Sequence changes in an antibody Fv directed against ThiS

The target was the thiamine biosynthesis protein ThiS from an unclassified Rheinheimera.

ThiS sequence: MHGHQIIELTVNQQPFVIEAKATVAALLTAWSGEPDGQLKVAVALNQQVLPRKKWSTQQLQHQDELLIFNLVAGG

Starting Fv, with VH and VL each numbered sequentially: VH: EVQLVESGGGLVQPGGSLRLSCAASEFTISDYMMSWVRQAPGKGLEWVSVISVDDLTAYADSVKGRFTISRDSSKNTLYLQMNSLRAEDTAVYYCARHGLQFTFAYWGQGTLVTVSS VL: DIQMTQPPSPLFASVGDRVTITCRASQSIGKFLAWYQQKPGKAPKLLIYKASTLQSGVPSRFSGSGSETEFTLTISSLQPDDFATYYCQQTYNAHATFGQGTKVEIK

All structures and effects described here were computed, and none was measured by experiment.

(1) Relative to the starting Fv, VL p.Phe32Pro + p.Tyr92Leu + p.Asn93Asp improved predicted binding. VL Phe32 had rested against ThiS Asn12 and Leu67, whereas proline only grazed Gln13. VL Leu92 and Asp93, like the residues they replaced, made marginal contacts around ThiS Phe69. Elsewhere, VH Phe102 reached ThiS Ala44, and VH Met33 lost Ala42. These shifts did not clearly explain the gain or single out one change. The variant became the template.

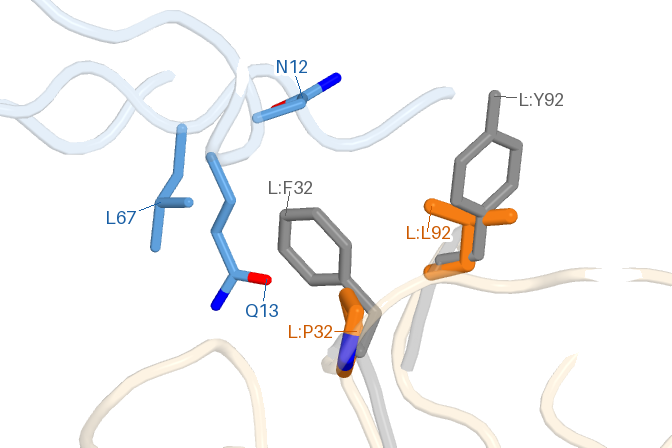
VL p.Phe32Pro and p.Tyr92Leu with ThiS Asn12, Gln13 and Leu67, showing old side chains in gray, new ones in orange and target residues in blue. Throughout, dashed lines are the polar contacts of just the one model drawn; the text counts only contacts that most of the models share.

(2) VH p.Asp54Ala + p.Phe102Asn was predicted to destabilize the complex greatly, and no reliable binding mode emerged. In the template, VH Asp54 hydrogen-bonded to the backbone of ThiS Arg52, while VH Phe102 covered a hydrophobic strand surface formed by ThiS Ala42, Val43, Ala44, Leu67 and Phe69. Alanine has no side-chain hydrogen-bond acceptor, and asparagine is small and polar, so either change could have removed an anchor.

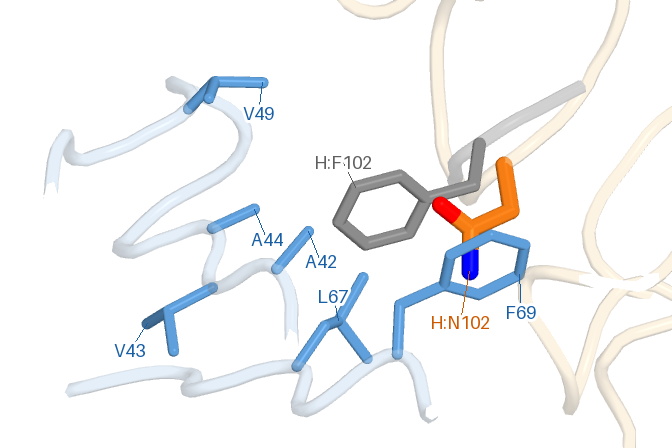
VH p.Phe102Asn, overlaid on the template pose, with ThiS Ala42, Ala44, Leu67 and Phe69.

(3) With VH p.Phe102Leu + VL p.Asp93Met, predicted binding was sharply reduced. The Fv could not be placed with confidence, so its new contacts were unknown. Leucine kept VH position 102 hydrophobic but probably could not cover as much of the strand surface as a ring. VL Asp93 had only skimmed ThiS Phe69 and Asn70, although a contribution from its replacement could not be excluded.

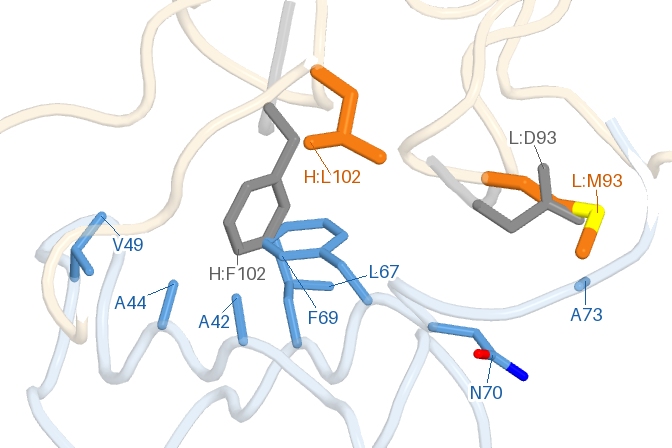
VH p.Phe102Leu and VL p.Asp93Met with ThiS Ala42, Leu67, Phe69 and Asn70.

(4) VH p.Ser52Asp + VL p.Pro32Phe was predicted to stabilize the complex. VH Asp52, in CDR-H2, fitted against ThiS Leu71, which serine had scarcely reached. The restored VL Phe32 lay against ThiS Asn12, Gln13 and Leu67, and VH Met33 regained Ala42. Both larger side chains plausibly filled space at the interface, but their contributions were not separated. Both were carried into the new template.

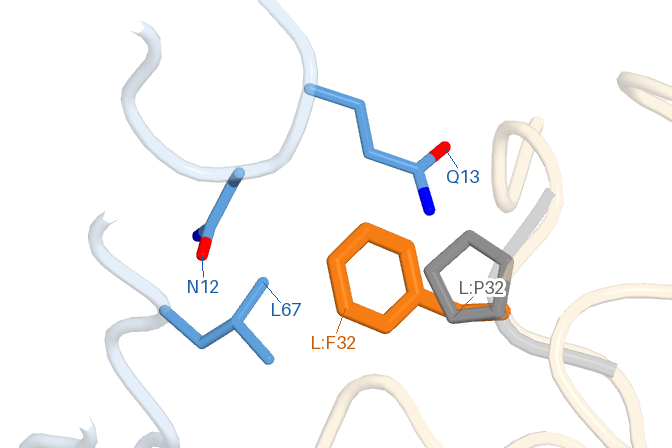
VL p.Pro32Phe with ThiS Asn12, Gln13 and Leu67.

(5) For VH p.Gln101Glu + p.Phe102Leu, the prediction was a large reduction in binding. VH Glu101 kept the contact with ThiS Leu67, but VH Leu102 retained only Phe69, giving up Ala42, Ala44 and Leu67. VH Met33 and VL Ala94 also lost contact with ThiS Phe69. The pattern suggested that the ring at VH position 102 supported the surrounding packing, although the added charge may also have been costly.

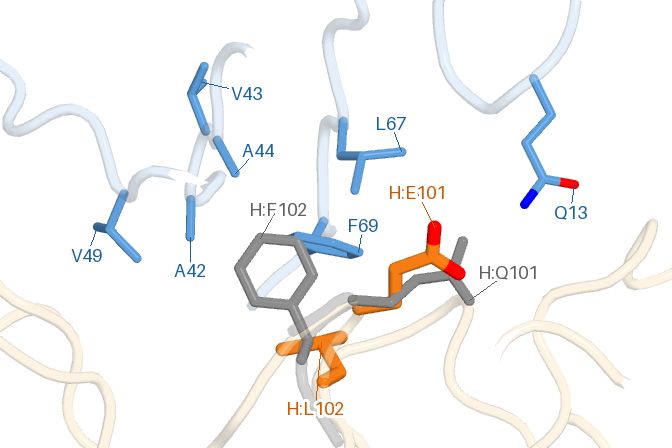
VH p.Gln101Glu and p.Phe102Leu with ThiS Ala42, Ala44, Leu67 and Phe69.

(6) The single change VH p.Asp52Gly greatly reduced predicted binding and left the position of the Fv uncertain. Glycine removed the side chain that had met ThiS Leu71. Because serine had been tolerated with little contact, lost packing was probably not the whole explanation. The flexibility of glycine may also have loosened CDR-H2.

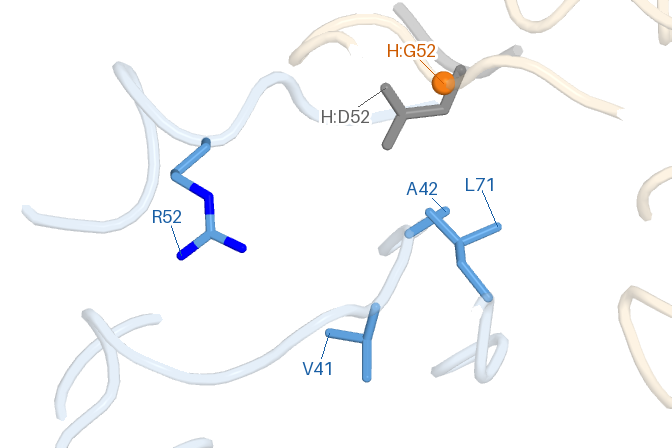
VH p.Asp52Gly with ThiS Val41, Ala42, Arg52 and Leu71.

(7) VH p.Leu100Phe + VL p.Phe32Tyr + p.Ala94Pro was predicted to be strongly destabilizing, and no dependable model of the complex was obtained. The first two changes added bulk where VH Leu100 had met ThiS Gln47 and VL Phe32 had met Asn12, Gln13 and Leu67. VL Ala94 had contacted ThiS Phe69 and Leu71 and formed a main-chain hydrogen bond with Asn70. Proline lacks an amide hydrogen and restricts the backbone, making it a plausible but unproven cause.

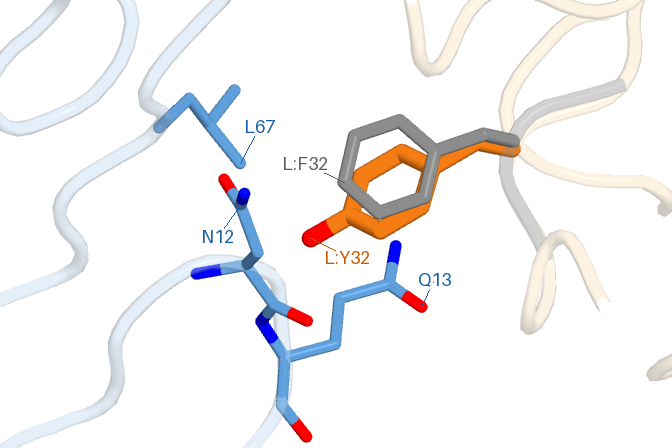
VL p.Phe32Tyr, overlaid on the template pose, with ThiS Asn12, Gln13 and Leu67.

(8) Predicted binding fell steeply with VH p.Gln101Met + p.Phe102Val. VH Met101 moved from ThiS Leu67 to Phe69, which was also the only contact left to VH Val102. VL Phe32 traded ThiS Gln13 and Leu67 for Phe69, and VH Met33 lost Phe69. A new hydrogen bond from VL Asp93 to ThiS Asn70 did not compensate. The interface appeared to rearrange around a side chain too short to span the hydrophobic surface.

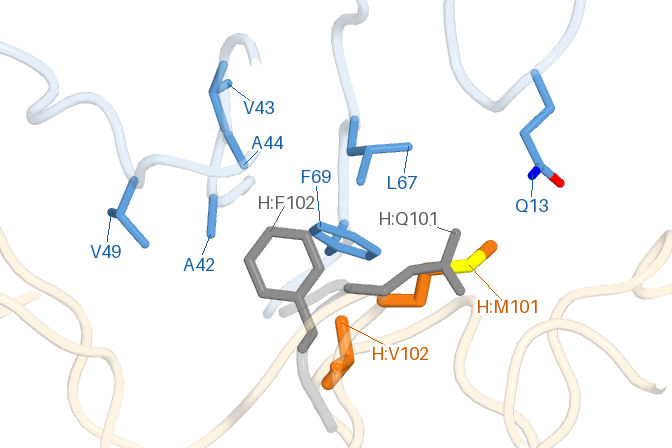
VH p.Gln101Met and p.Phe102Val with ThiS Ala42, Ala44, Leu67 and Phe69.

(9) Combining VH p.Asp54Phe + p.Leu56Phe + p.Phe102Tyr greatly reduced predicted binding, with no credible docked arrangement. In this template, VH Asp54 formed both a backbone hydrogen bond and a salt bridge with ThiS Arg52, and phenylalanine could supply neither. A ring might also have crowded ThiS Lys40 and Leu71, the partners of VH Leu56. VH Tyr102 added a hydroxyl that could be poorly suited to a nonpolar surface. The three effects could not be distinguished.

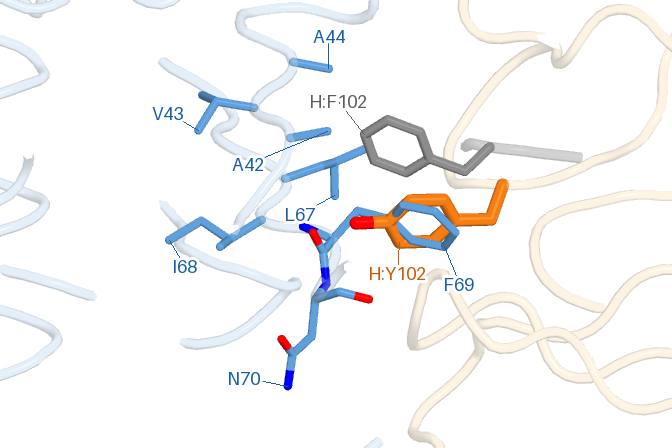
VH p.Phe102Tyr, overlaid on the template pose, with ThiS Ala42, Ala44, Leu67 and Phe69.

(10) VL p.Thr91Ile + p.Leu92Pro reduced predicted binding. VL Ile91 lost the faint contact that threonine had made with ThiS Phe69. VL Pro92 replaced glancing contacts with ThiS Ile68, Phe69 and Asn70 by a main-chain hydrogen bond to Asn70, and VH Phe102 gained Val43. The contacts alone did not account for the decline, which may have reflected strain in CDR-L3.

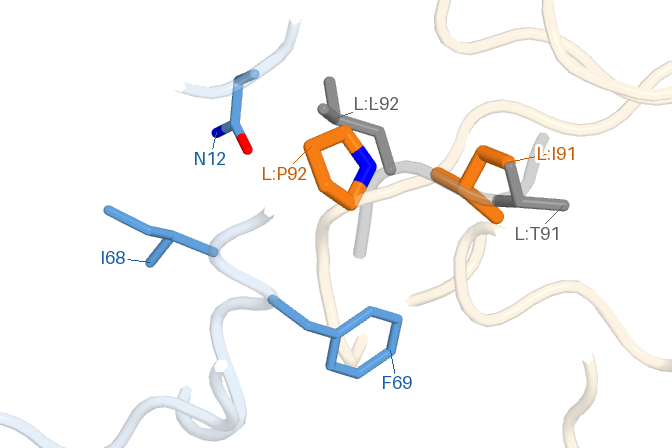
VL p.Thr91Ile and p.Leu92Pro with ThiS Asn12, Ile68 and Phe69.

(11) On its own, VL p.Asp93Val was predicted to destabilize the complex severely, and the binding mode was unresolved. The slight contacts of VL Asp93 with ThiS Phe69 and Asn70 did not explain so large an effect. Both aspartate and the original asparagine suit turns, so a β-branched, nonpolar residue may have distorted the loop that presents VL Ala94.

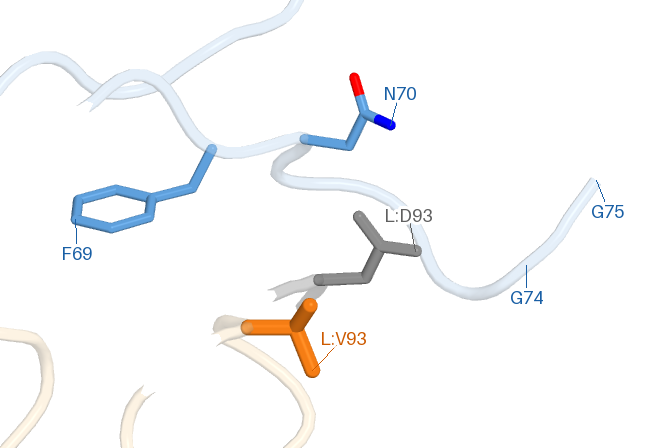
VL p.Asp93Val with ThiS Phe69, Asn70, Gly74 and Gly75.

(12) A large loss of predicted binding followed VL p.Asp93Ser + p.Ala94Pro, again without a trustworthy placement of the Fv. As in variant 7, proline replaced the alanine whose backbone paired with ThiS Asn70. This recurrence pointed to disrupted main-chain pairing, but proline was never tested alone, and variant 11 had shown that VL position 93 was itself sensitive.

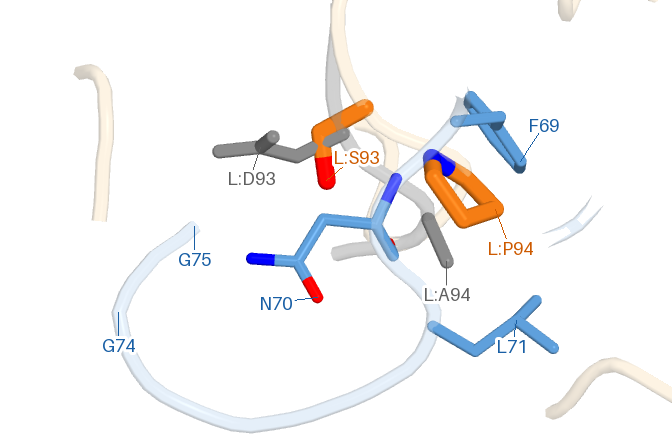
VL p.Asp93Ser and p.Ala94Pro, overlaid on the template pose, with ThiS Phe69, Asn70 and Leu71.

(13) The single change VH p.Phe102Trp improved predicted binding. Tryptophan preserved the contacts with ThiS Ala42, Ala44, Leu67 and Phe69 and added Val43, although VH Met33 lost Ala42. The small alanine side chains of the target presumably left room for the broader indole, which could cover more nonpolar surface. The gain was attributable to this change alone, and the variant became the template.

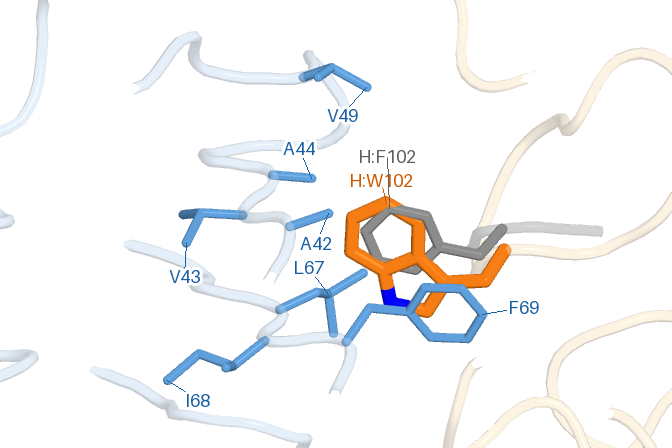
VH p.Phe102Trp with ThiS Ala42, Val43, Ala44, Leu67 and Phe69.

(14) VL p.Asp93Gln + p.Ala94Ser was predicted to destabilize the complex. VL Gln93 lay against ThiS Asn70, as aspartate did in this template. VL Ser94 kept the Phe69 contact and the main-chain bond to Asn70, but exchanged packing against ThiS Leu71 for a hydrogen bond to its backbone. VL Leu92 also gained a main-chain bond to Asn70. The extra bonds brought no net benefit, perhaps because they cost nonpolar contact and displaced water, or because glutamine suited the loop less well.

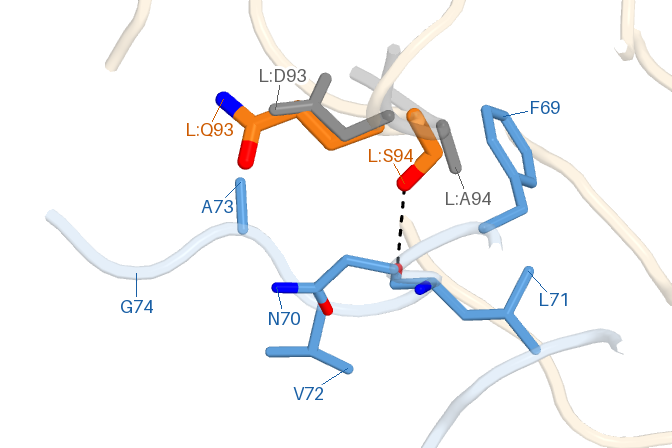
VL p.Asp93Gln and p.Ala94Ser with ThiS Phe69, Asn70 and Leu71.

(15) With VH p.Trp102Val + VL p.Lys31His, predicted binding was greatly reduced. Of the surface covered by tryptophan, valine reached only ThiS Phe69. VL His31 merely brushed ThiS Gln13, with which lysine had formed a backbone hydrogen bond. VH Gln101 and VL Phe32 gained ThiS Phe69, while VH Met33 and VL Ala94 lost it, the methionine regaining Ala42. The resemblance to variant 8 suggested that loss of the aromatic side chain was the main cause.

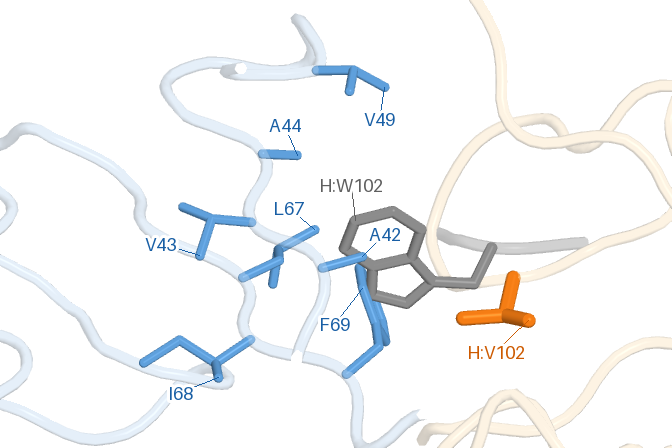
VH p.Trp102Val with ThiS Ala42, Val43, Ala44, Leu67 and Phe69.

(16) VH p.His98Tyr + p.Thr103Ser + VL p.Leu92Tyr was predicted to stabilize the complex. VH Tyr98 rested against ThiS Phe69, whereas histidine had made no persistent contact. VH position 103 stayed clear of the target, and the restored VL Tyr92 only grazed Phe69. In addition, VH Met33 recovered ThiS Ala42 and VH Gln101 hydrogen-bonded to Glu65. The new aromatic contact offered a plausible explanation, though it was not isolated. All three changes entered the template.

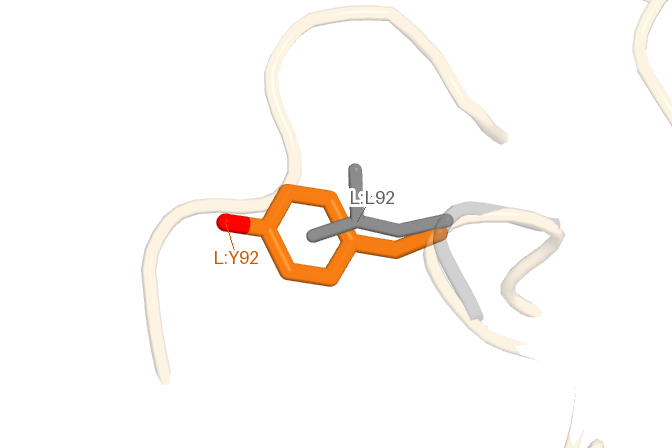
Close-up of VL p.Leu92Tyr, with no ThiS residue near enough to be drawn.

(17) For VH p.Val53Asp + VL p.Gly30Arg, predicted binding was much reduced, and the Fv had no well-defined position. VH Val53 had sat against ThiS Val49 and Pro51, a nonpolar pair unlikely to accommodate a carboxylate, particularly one flanked by VH Asp52 and Asp54. VL Gly30 had made only slight contact with ThiS Gln13, and arginine may have crowded or reshaped CDR-L1.

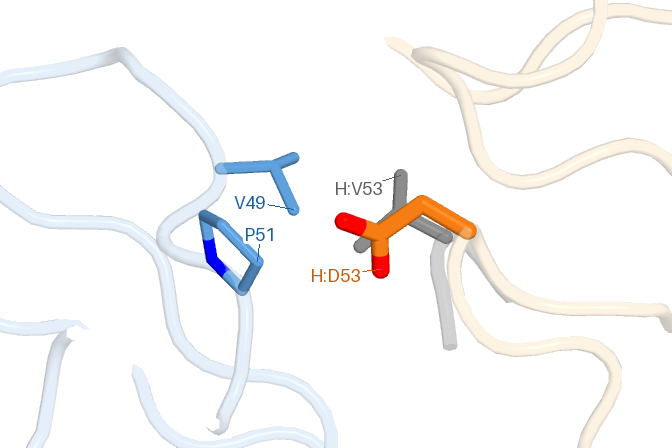
VH p.Val53Asp, overlaid on the template pose, with ThiS Val49 and Pro51.

(18) VH p.Asp54Trp + p.Leu100Asn + VL p.Lys50Gly was predicted to destabilize the complex markedly. VH Trp54 contacted ThiS Pro51, Arg52 and Lys53 but lacked the hydrogen bond to the Arg52 backbone. VH Asn100 hardly reached ThiS Gln47, and VL Gly50 gave up the contact with Gln13. VH Val53 also lost ThiS Pro51, and VH Gln101 lost Glu65 and Leu67. Added bulk at one site apparently could not offset these dispersed losses.

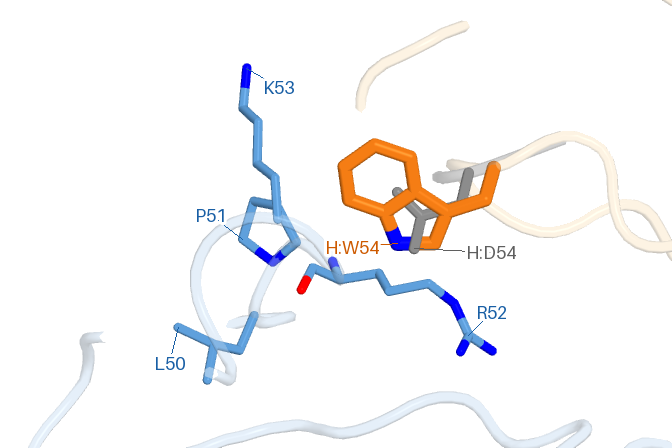
VH p.Asp54Trp with ThiS Leu50, Pro51, Arg52 and Lys53.

Variant 16 was the best design overall, with a confidently modelled interface and greatly improved predicted binding relative to the starting Fv. It carried VH p.Ser52Asp + p.His98Tyr + p.Phe102Trp + p.Thr103Ser + VL p.Asn93Asp, while VL positions 32 and 92 had returned to their original residues.

Final Fv: VH: EVQLVESGGGLVQPGGSLRLSCAASEFTISDYMMSWVRQAPGKGLEWVSVIDVDDLTAYADSVKGRFTISRDSSKNTLYLQMNSLRAEDTAVYYCARYGLQWSFAYWGQGTLVTVSS VL: DIQMTQPPSPLFASVGDRVTITCRASQSIGKFLAWYQQKPGKAPKLLIYKASTLQSGVPSRFSGSGSETEFTLTISSLQPDDFATYYCQQTYDAHATFGQGTKVEIK

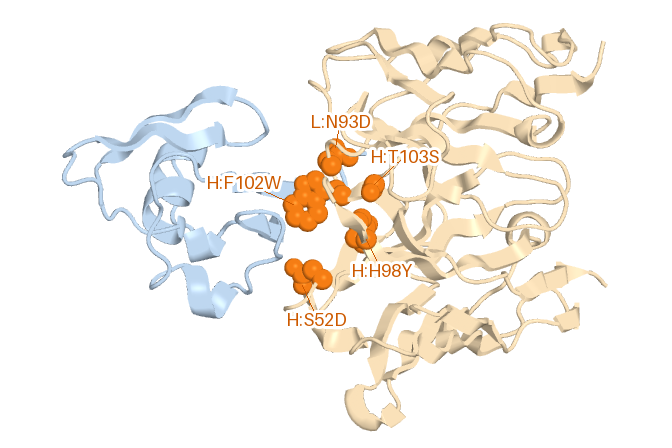
The final complex, with ThiS in pale blue, the Fv in pale orange and side chains differing from the start as orange spheres.

The predictions favored a large aromatic side chain at VH position 102, ideally tryptophan, over the ThiS strand surface from Ala42 to Ala44 and at Leu67 and Phe69. VH Met33 and Tyr98 surrounded Phe69 with further packing. In CDR-H2, the favored pattern was aspartate at 52 beside ThiS Leu71, nonpolar valine at 53 against Val49 and Pro51, and aspartate at 54 to bond with Arg52. In CDR-L3, it was aspartate at 93, followed by a small nonpolar residue at 94 whose backbone could pair with ThiS Asn70. At the periphery, VL Phe32 covered ThiS Asn12, Gln13 and Leu67, and VH Gln101 supplied hydrogen bonds to Gln13 and Glu65.

The clearest changes to avoid, each disfavored in isolation, were glycine at VH 52 and valine at VL 93. Evidence from combined changes also argued against smaller or aliphatic residues at VH 102, a charge at VH 53, loss of VH Asp54 and proline at VL 94. Overall, the predictions favored broad coverage of the hydrophobic ThiS strands, with the polar anchors on either side preserved.